Student: The target is an XRE family transcriptional regulator from Comamonadaceae, possibly just one domain of it: MDNLKTRILGMKTEERDQLASSAGTTRGLLNQIAFGGKQIELGLADCFVALLPGLTLDGIPLTERARRQAKVRASAKRRRPAVAEAEQGV

The starting binder is a 118-residue nanobody: QVQLQESGGGLVQAGGSLRLSCAASAAIFRFNAMGWYRQAPGKERAAAAAAWSDGSTYAADSVKGRFTISRDNAKNTVYLQMNSLKPEDTAVYYCAAFDSGFSGTFYWGQGTQVTVSS

In silico complex, binder last:
Amino acid sequence: MDNLKTRILGMKTEERDQLASSAGTTRGLLNQIAFGGKQIELGLADCFVALLPGLTLDGIPLTERARRQAKVRASAKRRRPAVAEAEQGV
Amino acid sequence: QVQLQESGGGLVQAGGSLRLSCAASAAIFRFNAMGWYRQAPGKERAAAAAAWSDGSTYAADSVKGRFTISRDNAKNTVYLQMNSLKPEDTAVYYCAAFDSGFSGTFYWGQGTQVTVSS
């Protein structure tokens, strides 16, 4: 299963430290995600998606609020393809 | 077949100690992380303590200072020393190992019951 929890479990301590620094969080929070069942908000989740190739929001333990926000954002994104098509037509 | 074998569970009075053992094959013992999860009645399975192969460790806040995870490389065995046991520690304790191969895989033991009487 390719998800944030399993990615963290496979990292060495130095790799977890680098990930925490890059995402603006702590190794302690990463350990809570991997072992402690910690759920995270959408802002931090977006950082992990950007930092870890192949990771998507479906692979992240999101809070209920973050899951709702992600659904709303996905619905708005589907409505915007018409703008992208208009730009390509130029 | 049998990849992880727990032992050492049982009944103990509050304030007492137990040591759980998890014997693993050599292949599993070299995995990225090994640890102990526990499941109390009506609760979700949660990590109690874990160790990465590089020696870094994790302990849940509820057990910090009371539980110590350790490894014996000669015996391919991981131990959980549980001191100052409380009735809240009553649970089935599962040994787990994580292989970070292509898709990542968890391996689980069958569990051992720990019951702490008041």

Where do they meet?

Tutor: On a mostly helical patch of the target that includes the hydrophobic L9 and F35 and the polar T13, R16 and N31. The binder reaches it with all three CDR loops and some framework. Numbering runs sequentially along each chain, with no antibody scheme. Every structure and outcome here is a computed prediction, and none is measured in an assay.

Student: The binder's W52, in CDR2, hydrogen-bonds to the backbone of target L9 and lies against L9, R16, N31 and F35. Is W52N likely to hurt the interaction?

Tutor: Yes, it is predicted to hurt badly. The mutant has no reliable placement on the target. Asparagine is probably too small and polar to replace a ring system that spans so many residues.

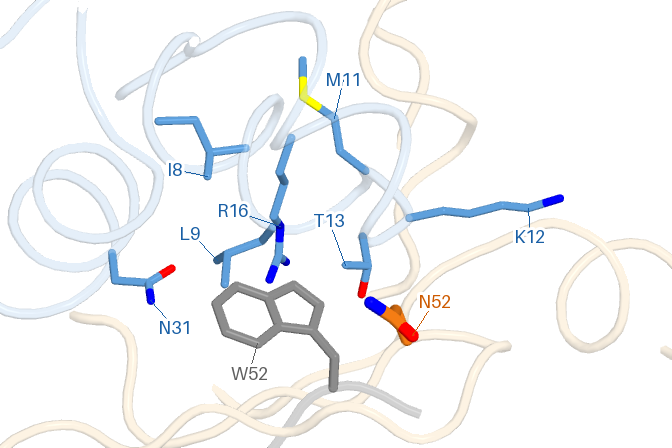
W52N near target L9, R16 and N31, with the old side chain gray, the new one orange and target residues blue. Each close-up shows one of several predicted models, with close polar atoms joined by dashes; a bond that most other predictions lack is treated as absent in the text.

Student: S103, in CDR3, only grazes target M1. Following S103G, how does the binder compare with the parent sequence?

Tutor: It is predicted to bind far better, and becomes the parent sequence. G103 makes a backbone-to-backbone hydrogen bond with M1. Glycine may let the loop bend into a closer fit.

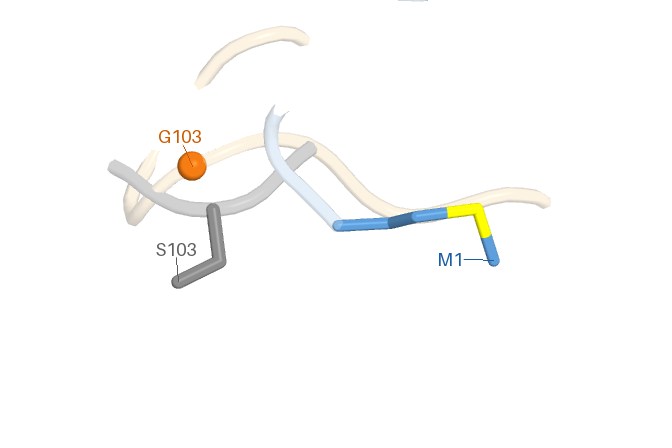
S103G beside target M1.

Student: Y58, in CDR2, rests on target F35. Which binds more tightly, Y58S or the parent sequence?

Tutor: The parent sequence, by a wide predicted margin. S58 touches target N31 instead. Some contacts appear elsewhere, but the binder's W52 loses its packing with target L9 and F35. The ring at 58 seems to support the neighbouring contacts too.

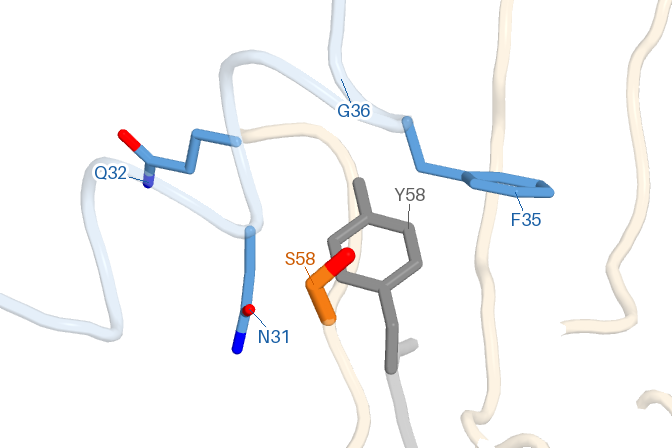
Y58S with target N31, Q32, F35 and G36.

Student: Suppose I'm deciding whether to order W52Q, replacing the tryptophan against target L9, R16, N31 and F35. Does it bind better or worse?

Tutor: Much worse in the prediction, with no dependable pose. Glutamine is longer than asparagine but presumably still lacks the broad, flat surface needed.

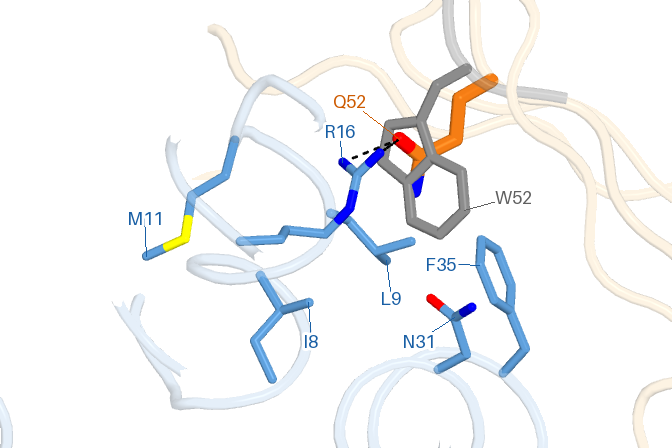
W52Q with target L9, R16, N31 and F35.

Student: F98, in CDR3, sits against target T6 and L9. Does F98D make the association less stable?

Tutor: Yes, far less stable as modelled, and the binder's position becomes uncertain. Removing a ring and putting a charge beside a leucine is probably costly on both counts.

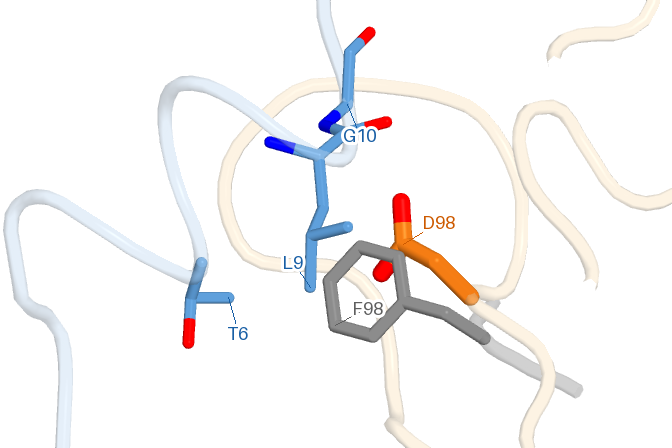
F98D with target T6, L9 and G10.

Student: With G103 in place, W52 still holds the backbone of target L9 and touches the same residues. Would W52N hurt here?

Tutor: Yes, a severe loss is predicted, again without a trustworthy pose. The gain in CDR3 apparently cannot make up for the tryptophan.

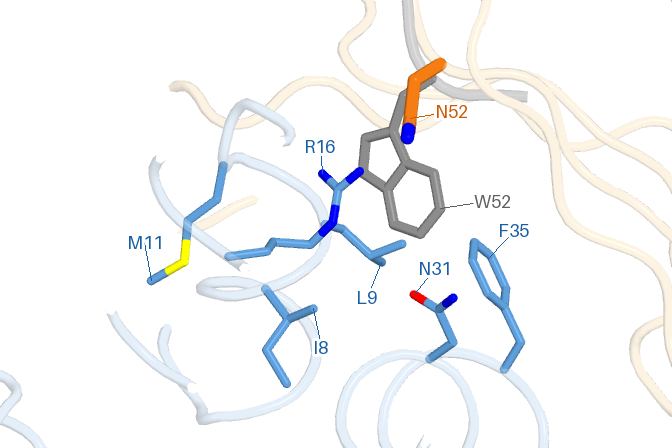
W52N laid onto the earlier design's pose, near target L9, R16, N31 and F35.

Student: S56, in CDR2, hydrogen-bonds to target R16. How does the binder compare after S56N?

Tutor: Its predicted binding is far better, so the parent sequence now carries S103G/S56N. N56 hydrogen-bonds to target R16, R27 and N31, and nestles against T13 and R27. The binder's W52 also gains target A34, while Y58 gains Q32 and G36. An amide reaches farther than serine's hydroxyl and can both donate and accept hydrogen bonds, which likely suits this polar cluster.

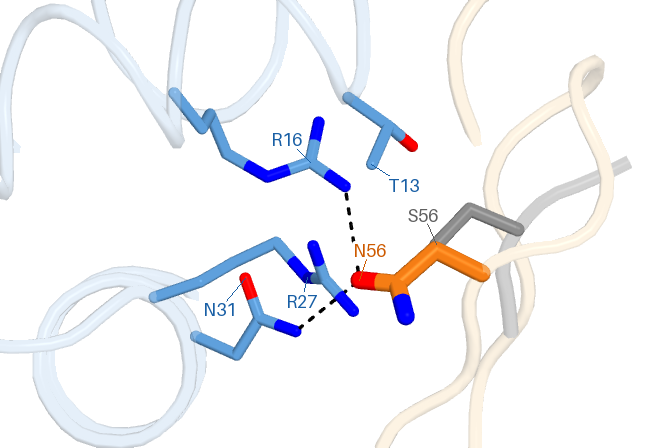
S56N among target T13, R16, R27 and N31.

Student: F106, in CDR3, leans on target L9. Which is the tighter binder, F106I or the parent sequence?

Tutor: The parent sequence is predicted to be much tighter. I106 keeps no consistent contact with the target. The binder's W52 gains a hydrogen bond to the backbone of target M11, but G103 loses its bond to M1. Isoleucine may be too short to reach L9 and steady the loop.

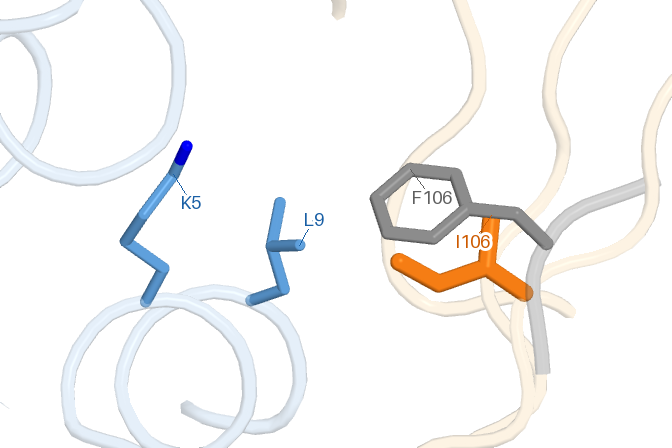
F106I with target K5 and L9.

Student: Y58 now covers target N31, Q32, F35 and G36. If I order Y58K, should I expect better or worse binding?

Tutor: Expect much worse, as no convincing complex emerges. Lysine has length, but a flexible, charged chain is probably a poor substitute for a flat ring.

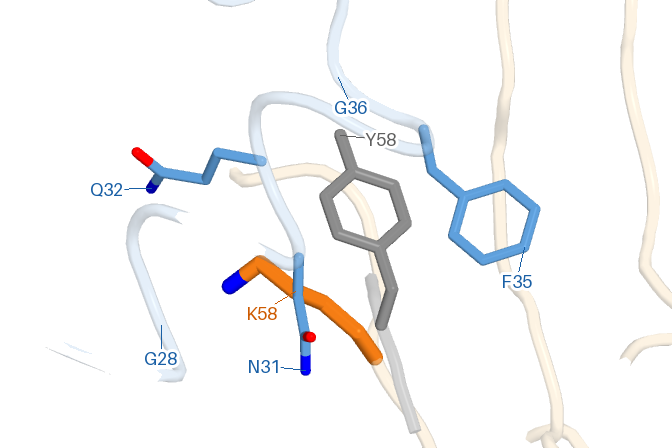
Y58K laid onto the earlier design's pose, near target N31, Q32, F35 and G36.

Student: In this parent sequence W52 touches target A34 as well as L9, R16, N31 and F35. Does W52N destabilize the association?

Tutor: Yes, greatly, in the prediction, and the pose is again unreliable. Even the extra hydrogen bonds from the binder's N56 do not seem to replace that packing.

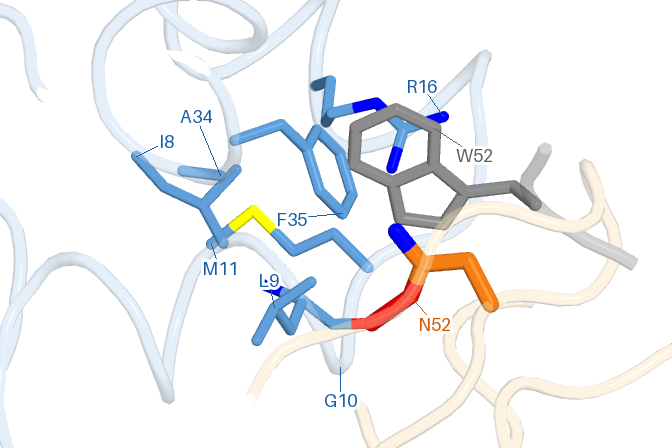
W52N near target L9, R16, A34 and F35.

Student: Is F106L likely to harm the interaction, given that F106 contacts target L9?

Tutor: Yes, it is predicted to weaken it, though less drastically than F106I. L106 has no lasting target contact either. Both results suggest that hydrophobicity alone is insufficient without the ring's reach.

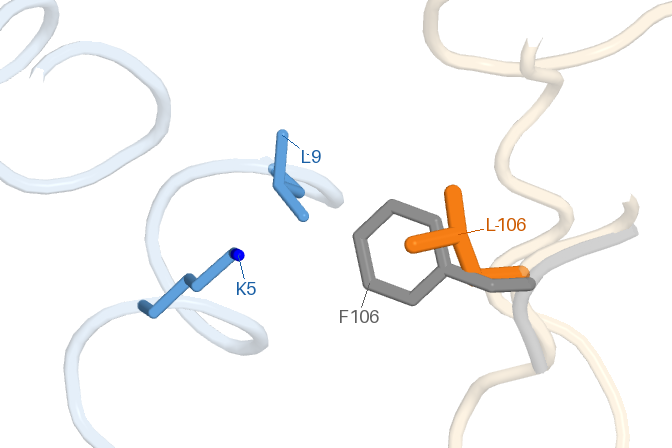
F106L with target K5 and L9.

Student: S100, in CDR3, just brushes target G10. How does S100H compare with the parent sequence?

Tutor: It binds far worse, as computed. H100 does press against G10, but the binder's N32 loses that contact and W52 loses its packing with target L9. The larger side chain may crowd out more useful contacts.

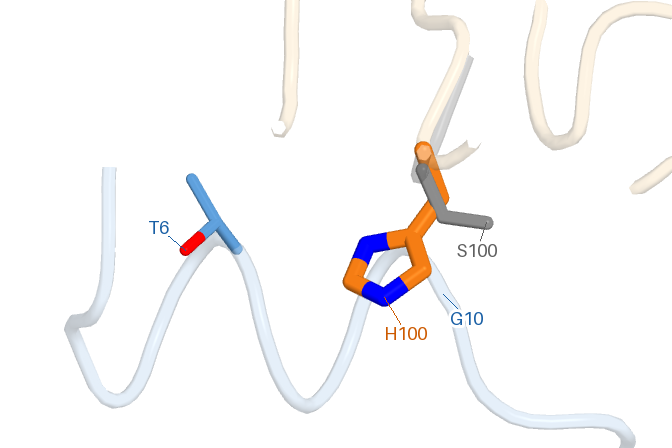
S100H with target T6 and G10.

Student: G103 has its backbone hydrogen bond to target M1. Which binds more tightly, G103V or the parent sequence?

Tutor: The prediction favors the parent sequence. V103 loses the bond and hardly meets M1. A branched side chain probably restricts the loop's shape.

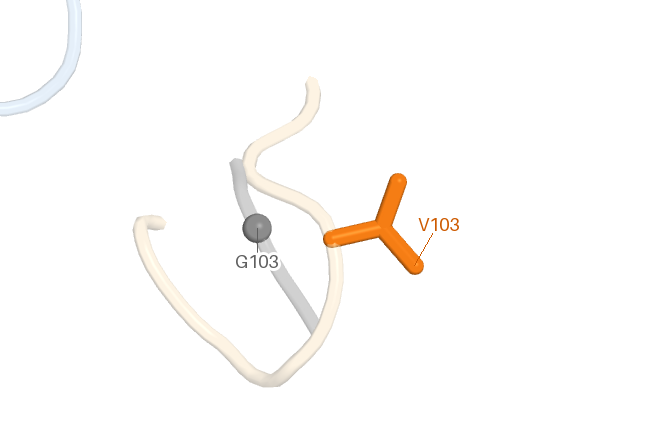
G103V, with no target residue close enough to be drawn.

Student: And if I order G103D, at that same link to target M1, is binding better or worse?

Tutor: Worse, by prediction. D103 keeps the backbone hydrogen bond, so the contacts don't explain the drop. Since glycine outdoes serine, valine and aspartate, having no side chain may be what matters.

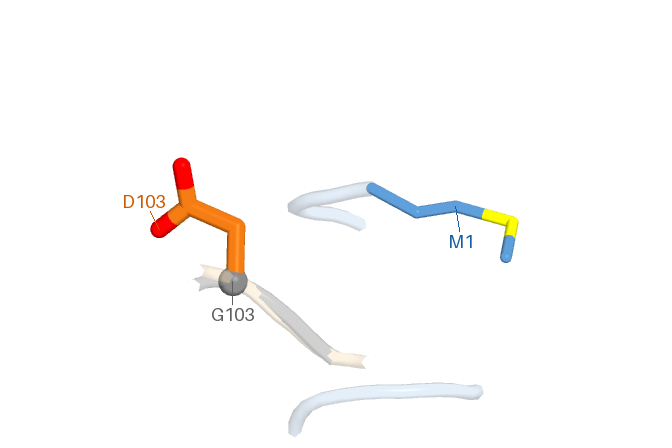
G103D beside target M1.

Student: Does Y58F, at the ring lying over target N31, Q32, F35 and G36, make the association less stable?

Tutor: No, predicted stability is about the same, and the parent sequence keeps its tyrosine. F58 retains Q32, F35 and G36, though not N31. Set beside serine and lysine, this suggests the ring matters and the hydroxyl adds little.

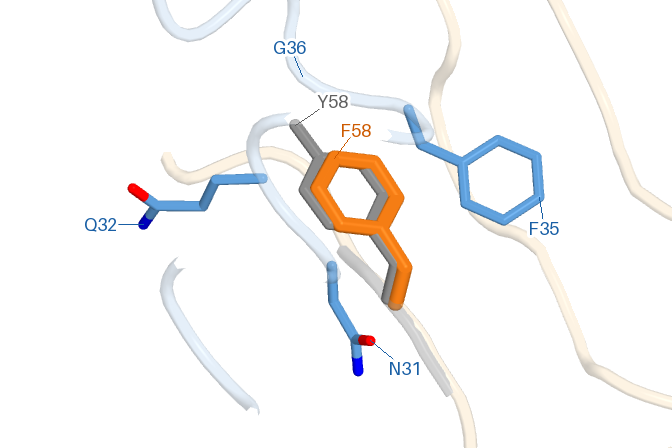
Y58F with target N31, Q32, F35 and G36.

Student: N56 hydrogen-bonds to target R16, R27 and N31, and touches T13. Would N56Y hurt?

Tutor: Yes, the predicted loss is large. Y56 contacts R27 and still hydrogen-bonds to N31, but the bonds to both arginines go, as does the one between the binder's G103 and target M1. A bulky ring seems unable to serve several polar partners as the compact amide does.

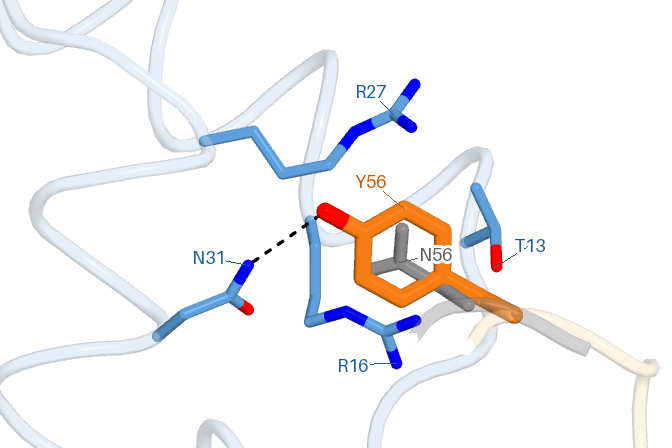
N56Y among target T13, R16, R27 and N31.

Student: What about W52R, replacing the tryptophan that bonds to target L9 and meets R16, N31, A34 and F35? How does that compare?

Tutor: Predicted binding is far worse, with no well-defined pose. Arginine is large, but it brings a positive charge near target R16 and, like the two amides, lacks the aromatic surface this spot appears to need.

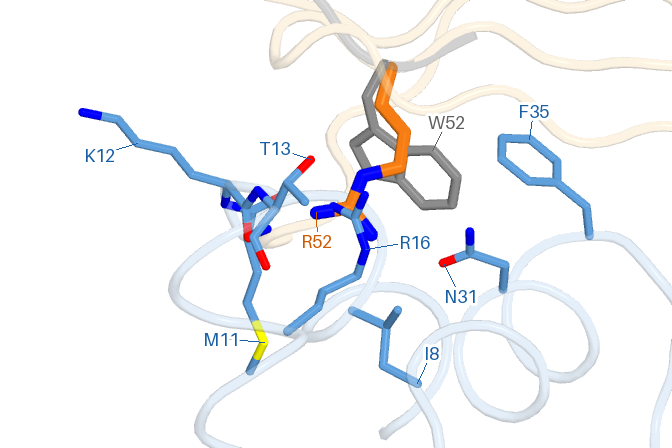
W52R laid onto the earlier design's pose, near target T13, R16, N31 and F35.

Student: D54, in CDR2, hydrogen-bonds to both the backbone and side chain of target T13. Which is tighter, D54Q or the parent sequence?

Tutor: The parent sequence, by far, in the prediction. Q54 makes no persistent target contact. The binder's A33 gains target F35, but N56 loses its packing with R27 and its bond to N31, and Y58 loses Q32. The short carboxylate probably anchors the whole loop.

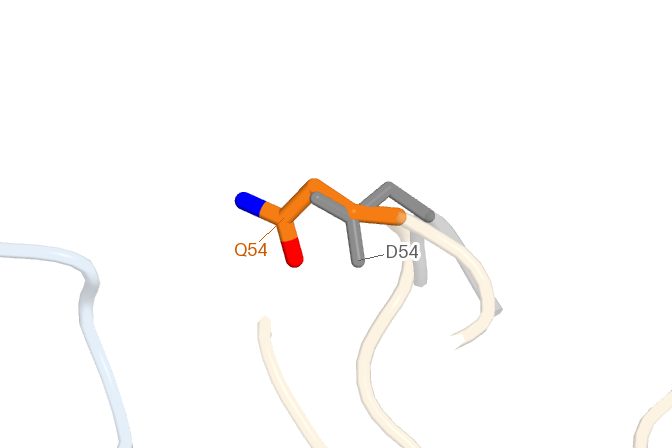
D54Q, with the old binder laid onto the new pose and no target residue close enough to be drawn.

Student: Would ordering D54V, at that same contact with target T13, give me better or worse binding?

Tutor: Far worse is the prediction, and the binder cannot be placed with confidence. Valine's side chain cannot hydrogen-bond. Together with glutamine, it suggests that both length and polar chemistry matter here.

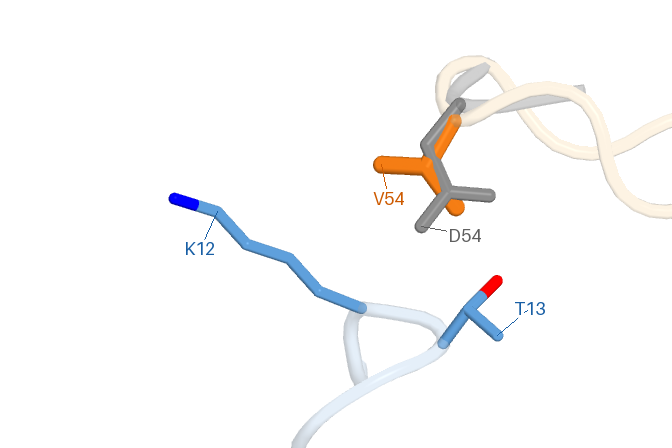
D54V laid onto the earlier design's pose, near target K12 and T13.

Student: Which design comes out best overall?

Tutor: S56N/S103G, which has a confidently modelled interface and is predicted to bind far better than the start: QVQLQESGGGLVQAGGSLRLSCAASAAIFRFNAMGWYRQAPGKERAAAAAAWSDGNTYAADSVKGRFTISRDNAKNTVYLQMNSLKPEDTAVYYCAAFDSGFGGTFYWGQGTQVTVSS

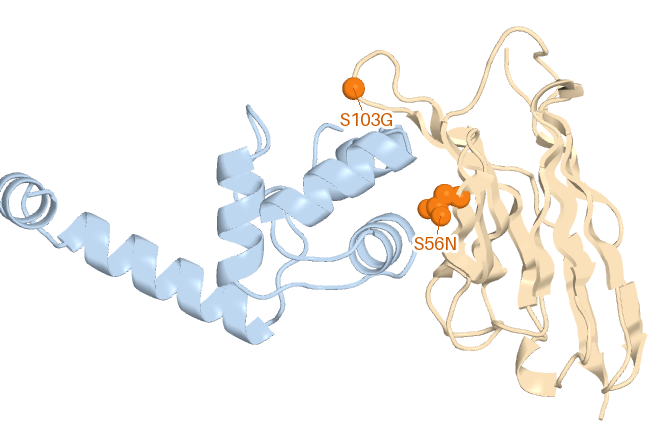
The final complex, with the target pale blue, the binder pale orange and the side chains that differ from the start as orange spheres.

Student: So what does this target want from a binder?

Tutor: The predictions favor aromatic rings over target L9 and F35: tryptophan at binder position 52, tyrosine or phenylalanine at 58, and phenylalanine at 98 and 106. The binder's framework residues Y37 and A47, along with A50, also meet F35, though no mutant tests them.

On the polar side, they favor short hydrogen-bonding residues, with binder D54 holding target T13 and N56 linking R16, R27 and N31. In CDR3 they favor glycine at 103, next to target M1, and the small serine at 100.

They argue against swapping the rings for polar or charged residues, shortening 106 to an aliphatic side chain, replacing D54, or adding bulk at 56, 100 or 103.